The binder, a nanobody, covered a patch of the insect (Pterygota) divalent ion tolerance protein CutA1 where strands bearing aromatic and acidic side chains lay beside the end of a helix and the loop that followed it.

Target sequence: MGDKIPTPYESGSNSVVFVTTPTKDAARKLARCITEHKLAACVNIIPQIESIYVWEGKVNEDSEYLMMIKTRTERIDELSKYVSENHPYSVAEVISLPIENGNLPYLNWIRETVPEKPVPK

Starting binder: EVQLVESGGGLVEAGGSLRLSCVASGLTDNNYAMAWFRQVPGQEREFVSHIVWSNGITYYADSVKGRFTISRDNAKNAMYLQMNELKPDDTAVYYCAASTHIRVSRGDEERISFWGQGTQVTVSS

Backbone model:
């Protein structure tokens, strides 16, 4: 028998998704739910970010929480829908970046943890 | 022009119930939040309850949690506050509020865009 060849990582098949929340409790609730629904492999919660932006001609400053979510790129639409339906803001921020590369054991763990999008019949 | 019209206030004995209504006009999409605030004369306005209009998620002040229920009727553009187990400390003018701010959170009075005229709730002991 020949050597087993590990499956190479396809650039962009996993993504990092960013979501902001106004409170730690909102971030923790969303993170638990998306992980339990297998829409995310891991969520890092970054406390005490500062958000500075213009709204209706005025500069706004908020103390917020940033969720850094690792998941399959093909599941982002489902993830975004879930977050929007359960988010304290009227318009949730859900934006993503593809993961170009990384260490293969971690990238495979994401794929093993988050199921593929169901194939329609 | 956005207008908020409250109704349903009145006098009620402690332990009783009231249902407040707020009818909104002039809001053109679901990207806003609605809230109830209350104020006792000589005091700062206090957050009571908040509903995210786009998804129906609700929030309550700790002092009313379990006794008050906020709800909405999208077809009528109406928000309600069911107030049960009323206490004398609930006596206040209750204001309907709406925010079109993209990042409004519960209790964020600075980001309220529109206010109703208020309706008096008086709870006798």
């Amino acid at each position: 028998m020949g050597d087993k060849i590990p499956t190479p990582y396809e650039s962009g098949s996993n993504s990092v998704v960013f979501v902001t929340t106004p409170t730690k409790d909102a971030a923790r609730k969303l993170a638990r739910c998306i992980t339990e629904h297998k829409l995310a492999a891991c969520v890092n919660i970054i406390p005490q970010i500062e958000s500075i932006y213009v709204w209706e001609g005025k500069v706004n400053e908020d103390s917020e929480y940033l969720m850094m979510i690792k998941t399959r790129t093909e599941r982002i639409d489902e993830l975004s829908k879930y977050v929007s339906e359960n988010h304290p803001y009227s318009v949730a921020e859900v934006i993503s970046l593809p993961i170009e590369n990384g260490n293969l054991p971690y990238l495979n763990w994401i794929r093993e943890t988050v199921p593929e999008k169901p194939v329609p019949k | 022009e956005v207008q908020l019209v409250e109704s349903g206030g009145g006098l009620v004995e402690a332990g009783g119930s009231l249902r407040l209504s707020c009818v909104a006009s002039g809001l053109t999409d679901n990207n806003y939040a609605m809230a109830w605030f209350r104020q006792v004369p000589g005091q700062e306005r206090e957050f009571v309850s908040h509903i995210v209009w786009s998804n129906g998620i609700t929030y309550y002040a700790d002092s009313v949690k379990g006794r008050f229920t906020i709800s909405r009727d999208n077809a009528k553009n109406a928000m309600y506050l069911q107030m049960n187990e009323l206490k004398p400390d609930d006596t206040a003018v209750y204001y309907c509020a709406a925010s079109t701010h993209i990042r409004v959170s519960r209790g964020d009075e600075e980001r309220i865009s529109f206010w109703g005229q208020g309706t008096q709730v008086t709870v006798s002991s």

Residues were numbered sequentially along each chain, not by an antibody scheme. CDR1 and CDR2 met the target's helix end and loop, from Ser84 to Val91, while CDR3 reached across its Tyr53 and Trp55 to the acidic Asp62 and Glu64. All structures, and all gains or losses in binding, were computed rather than measured.

## Design 1

N55V/Y59F/I102L altered binder Asn55, which hydrogen-bonded to the target backbone at Ser84 and His87; Tyr59, which rested on target Pro88; and Ile102, which lay against target Trp55 and Val91. The changes left a far weaker predicted binder, with no reliable pose. Valine cannot make asparagine's side-chain hydrogen bonds, but its share of the loss was not isolated.

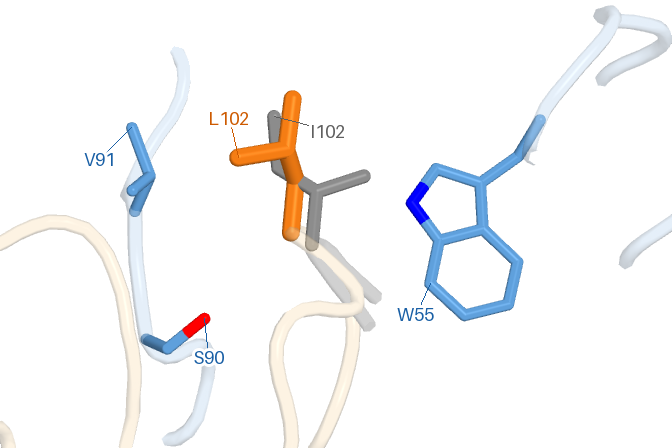
I102L near target Trp55, Ser90 and Val91, with the old side chain gray, the new one orange and target residues blue. Each close-up shows one of several predicted models, with close polar atoms joined by dashes; a bond that most other predictions lack is treated as absent in the text.

## Design 2

I57L replaced a CDR2 isoleucine that sat against target Asn86. The change was predicted to help binding, and this design became the parent sequence. Leucine touched the same residue, so the contacts did not explain the gain.

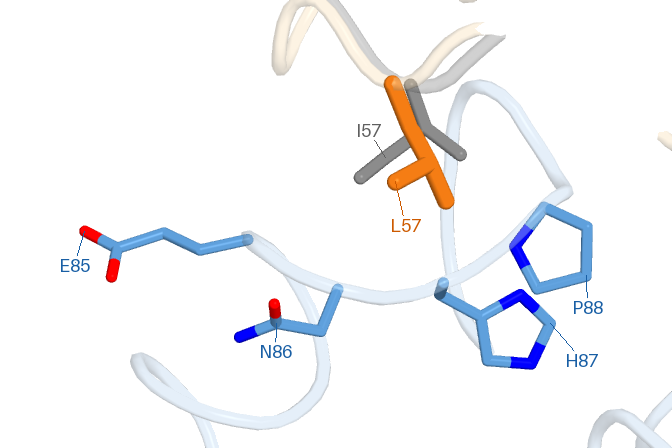
I57L beside target Glu85, Asn86, His87 and Pro88.

## Design 3

S54E/N55S/R111S replaced binder Ser54 and Asn55, both hydrogen-bonded to the target backbone, and Arg111, which bonded to target Tyr53 and Asn60 and formed a salt bridge with Asp62. With these changes introduced, binding was expected to weaken greatly. No dependable complex emerged, perhaps because polar contacts in CDR2 and CDR3 were disturbed together.

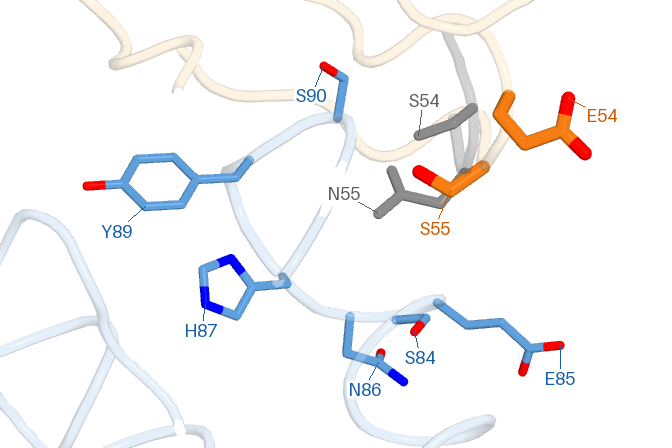
N55S and S54E near target Ser84, Glu85, His87 and Ser90.

## Design 4

Y59L removed the binder ring that lay on target Pro88. When it was modeled, the complex was destabilized. Leu59 made no lasting contact with the target. Aromatic faces stack well against proline, and the shorter leucine probably could not reach it.

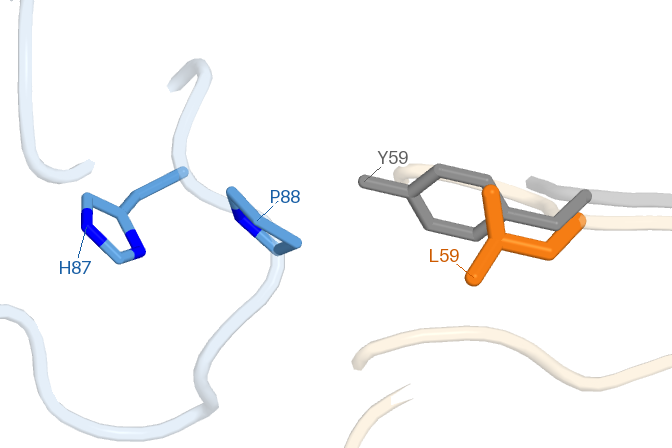
Y59L beside target His87 and Pro88.

## Design 5

R111S alone replaced the CDR3 arginine that engaged target Tyr53, Asn60 and Asp62. Were it adopted, the target was predicted to be held far more weakly. The binder could not be placed with confidence, presumably because serine had neither the length nor the charge to pair with Asp62.

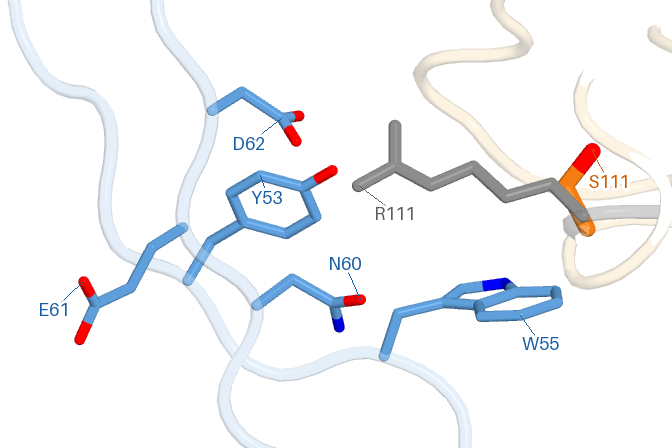
R111S near target Tyr53, Asn60 and Asp62.

## Design 6

N31I/A33G/I102L changed binder Asn31, which touched target Val91; Ala33, which grazed target Ser90; and Ile102, which leaned on target Trp55. The changes left the nanobody a much weaker binder in the prediction. With no trustworthy pose, the cause stayed unclear. I102L had also appeared in design 1, but was never tried alone.

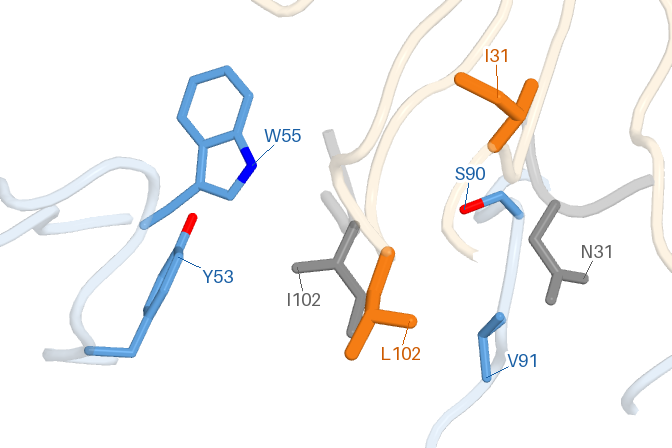
I102L and N31I near target Trp55, Ser90 and Val91.

## Design 7

N31D/Y59V/R103G altered the binder's contacts with target Val91 and Pro88 and removed its Arg103, which lay against target Tyr53 and Tyr89 and paired with Glu64 and Glu93. The combination was computed to hurt binding severely. No reliable pose remained. Glycine probably left that aromatic, acidic site empty, though losing the Tyr59 ring may have contributed.

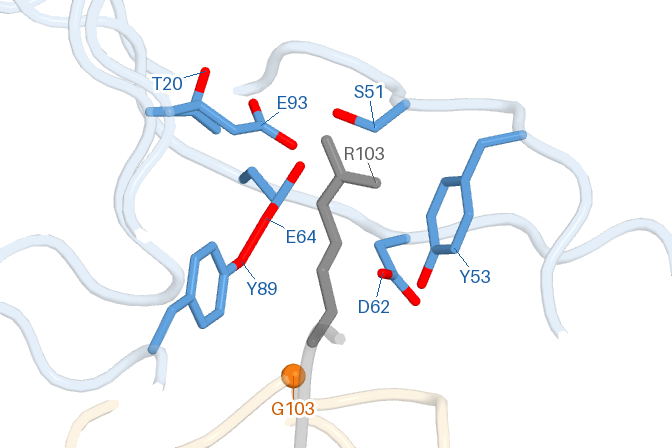
R103G among target Tyr53, Glu64, Tyr89 and Glu93.

## Design 8

L57K/T100Q/I102M replaced binder Leu57, on target Asn86; Thr100, which brushed target Trp55 and Glu56; and Ile102, on Trp55. Once these were introduced, modeled binding weakened. Met102 touched target Trp55 and Val91 and formed backbone hydrogen bonds with Ser90 and Val91. However, Lys57 and Gln100 only skimmed the target, and binder Arg103 lost its packing against target Glu64, which may have outweighed the new bonds.

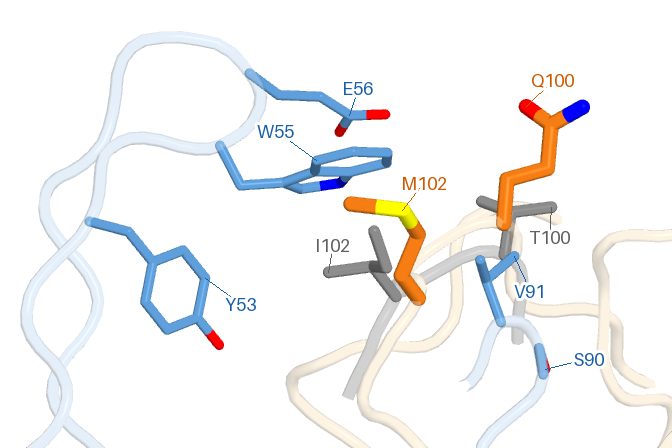
I102M and T100Q near target Trp55, Glu56, Ser90 and Val91.

## Design 9

I102S/R103K/S105T changed CDR3 at Ile102, on target Trp55; Arg103, paired with target Glu64 and Glu93; and Ser105, on target Pro22. When the set was modeled, the complex was stabilized, and it joined I57L in the parent sequence.

Ser102 touched target Trp55 and Val91 and bonded backbone to backbone with Ser90 and Val91. Lys103 kept the aromatic contacts and the Glu64 salt bridge, though not the one to Glu93, and Thr105 added contact with target Tyr89. Binder Thr100 gained hydrogen bonds to target Trp55 and Glu56, while binder Val52 slipped off target Pro88. CDR3 may have settled more closely, but no single change could be credited.

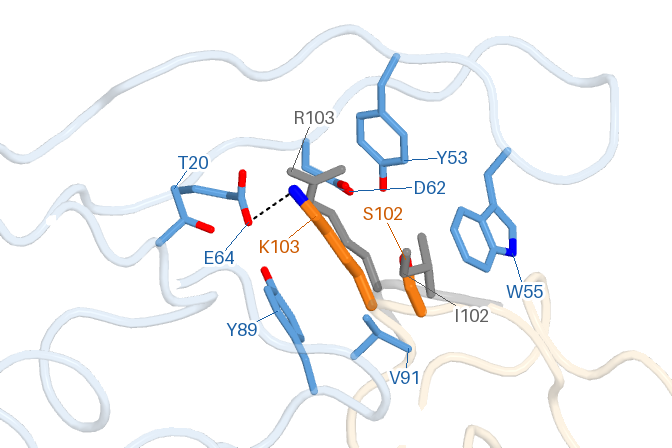
R103K and I102S among target Tyr53, Trp55, Glu64, Tyr89 and Val91.

## Design 10

K103Y replaced the binder lysine that lay against target Tyr53 and Tyr89 and paired with Glu64. With tyrosine adopted, the target was expected to be held far more weakly. No convincing pose was found. A neutral ring could not keep the salt bridge and may have fitted poorly.

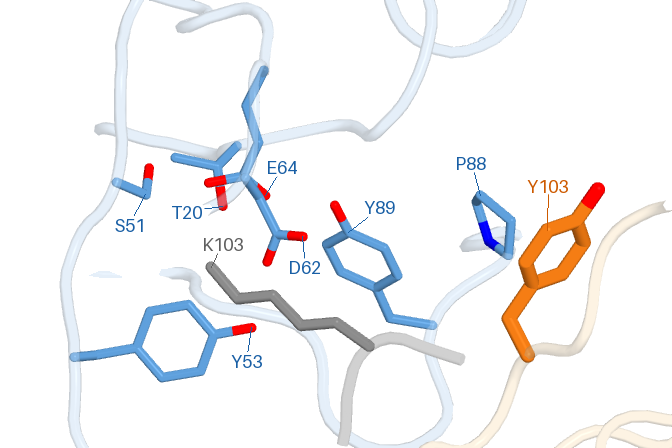
K103Y laid onto the earlier design's pose, near target Tyr53, Glu64 and Tyr89.

## Design 11

L57F/Y59L/K103N changed the binder residues facing target Asn86, Pro88 and Glu64, respectively. They left a far weaker predicted binder that could not be reliably positioned. Y59L had already been unfavorable alone, and losing the charge at 103 probably added to the cost.

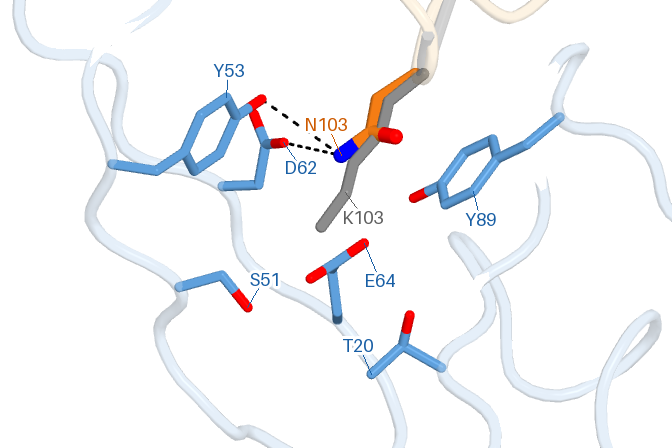
K103N near target Tyr53, Glu64 and Tyr89.

## Design 12

N31F/V104L/R111K altered binder Asn31, on target Val91; Val104, which skimmed target Pro88 to Ser90; and Arg111, paired with target Asp62. The combination was predicted to hurt binding badly. Lys111 kept the salt bridge and Leu104 stayed peripheral, but Phe31 found no stable contact. Binder His101 traded target Asn60 for a hydrogen bond to Tyr53, and binder Thr100 lost its bond to target Trp55. Preserving the charge at 111 was apparently not enough in this combination.

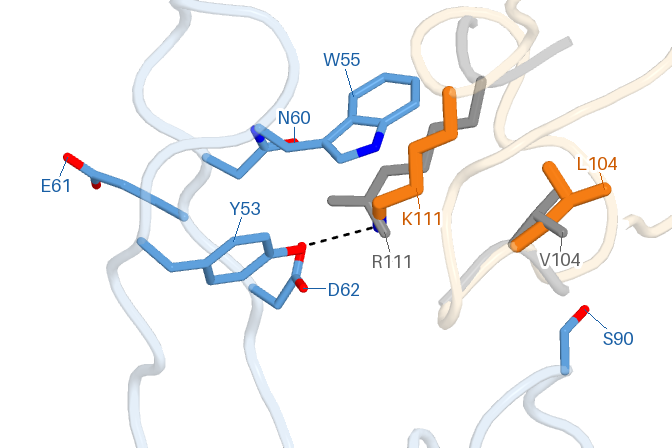
R111K and V104L near target Tyr53, Asn60, Asp62 and Ser90.

## Design 13

T100R/S102I/T105L replaced binder Thr100, bonded to target Trp55 and Glu56; Ser102, backbone-paired with target Ser90 and Val91; and Thr105, against target Pro22 and Tyr89. With these introduced, computed binding weakened sharply. Leu105 kept its neighbors, but Arg100 merely brushed Trp55, Ile102 lost the backbone bond to Val91, and binder His101 no longer packed against target Asn60. The larger side chains may have unseated CDR3.

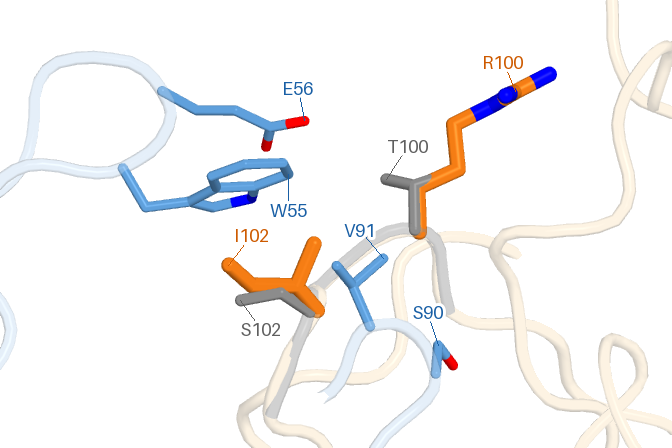
S102I and T100R beside target Trp55, Glu56, Ser90 and Val91.

## Design 14

K103L put leucine where the binder lysine met target Tyr53, Glu64 and Tyr89. When it was modeled, the complex was strongly destabilized, and no credible pose remained. Together with K103Y, this suggested that hydrophobic bulk could not replace a long, positive side chain reaching Glu64.

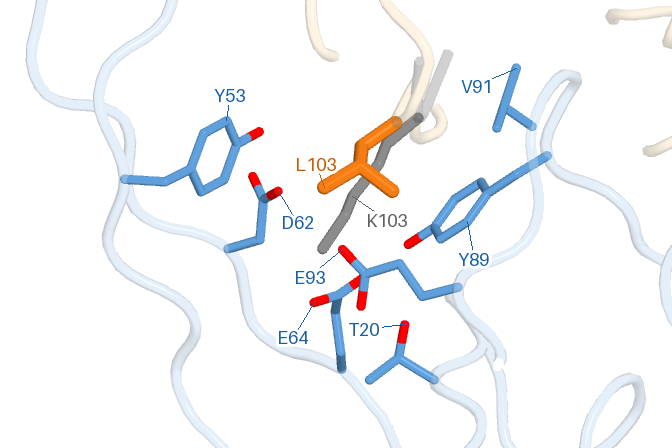
K103L among target Tyr53, Glu64, Tyr89 and Glu93.

## Design 15

Y32F/N55G/K103D changed binder Tyr32, whose backbone bonded to target Ser90; Asn55, bonded to target Ser84 and His87; and Lys103, paired with target Glu64. Were the set adopted, the predicted hold on the target would be far weaker. The pose was uncertain. Aspartate was likely repelled by Glu64, and glycine had no side chain to bond with the helix end.

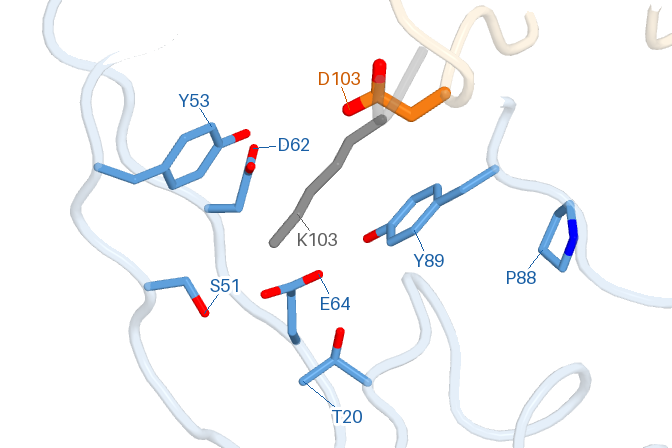
K103D laid onto the earlier design's pose, near target Tyr53, Asp62, Glu64 and Tyr89.

## Design 16

Y32M/N55R/L57M replaced binder Tyr32, at target Ser90; Asn55, at target Ser84, Glu85 and His87; and Leu57, at target Asn86. The changes left a much weaker binder in the model. Arg55 bonded to the target backbone at Ser84, Tyr89 and Ser90, and Met57 stayed on Asn86, but Met32 only grazed Ser90. Other binder residues gained contacts with Ser90, while CDR3 lost backbone bonds to target Trp55 and Val91. The interface may have shifted at the expense of CDR3.

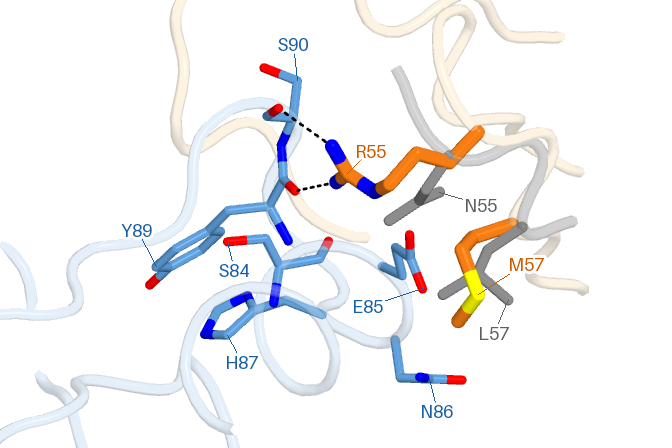
N55R and L57M near target Ser84, Asn86, Tyr89 and Ser90.

## Design 17

S54R/S102A/V104W changed binder Ser54, bonded to the backbone of target Ser90; Ser102, against target Trp55 and Val91; and Val104, which skimmed target Pro88 to Ser90. The combination was predicted to help binding and was carried forward. Ala102 preserved the packing and backbone bonds, suggesting that the serine hydroxyl was dispensable. Arg54 lost the hydrogen bond and, like Trp104, made only glancing contact, so the contacts did not account for the gain.

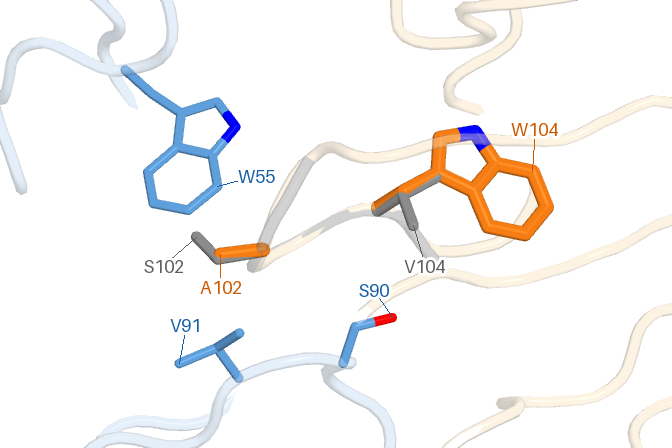
S102A and V104W beside target Trp55, Ser90 and Val91.

## The resulting binder

Design 17 was the best overall. It carried S54R/I57L/I102A/R103K/V104W/S105T, had a confidently modeled interface, and was predicted to bind far better than the starting nanobody.

Final binder: EVQLVESGGGLVEAGGSLRLSCVASGLTDNNYAMAWFRQVPGQEREFVSHIVWRNGLTYYADSVKGRFTISRDNAKNAMYLQMNELKPDDTAVYYCAASTHAKWTRGDEERISFWGQGTQVTVSS

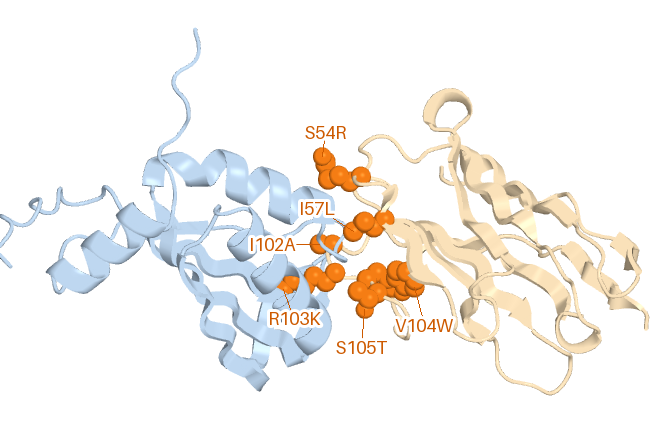
The whole final complex, with the target pale blue, the binder pale orange and side chains that differ from the start as orange spheres.

The predictions favored long, positive CDR3 side chains facing the target's acidic strand residues: lysine or arginine at binder position 103 for Glu64, and arginine at 111 for Asp62. They also favored tyrosine over leucine at 59, against target Pro88, and leucine over isoleucine at 57, against target Asn86. Single changes supported the importance of each of these positions.

Less certainly, because the evidence came from combined changes, they favored a small residue at binder position 102, backbone-paired with target Ser90 and Val91, along with compact hydrogen-bonding side chains at Thr100 and Asn55. Binder Asn31 and Tyr32 on the target loop, His101 on target Tyr53, Trp55 and Asn60, and Thr105 on target Pro22 and Tyr89 completed the interface. The predictions argued against neutral or acidic residues at 103, serine at 111, loss of the ring at 59, and combinations that replaced Asn55 or cost CDR3 its backbone hydrogen bonds.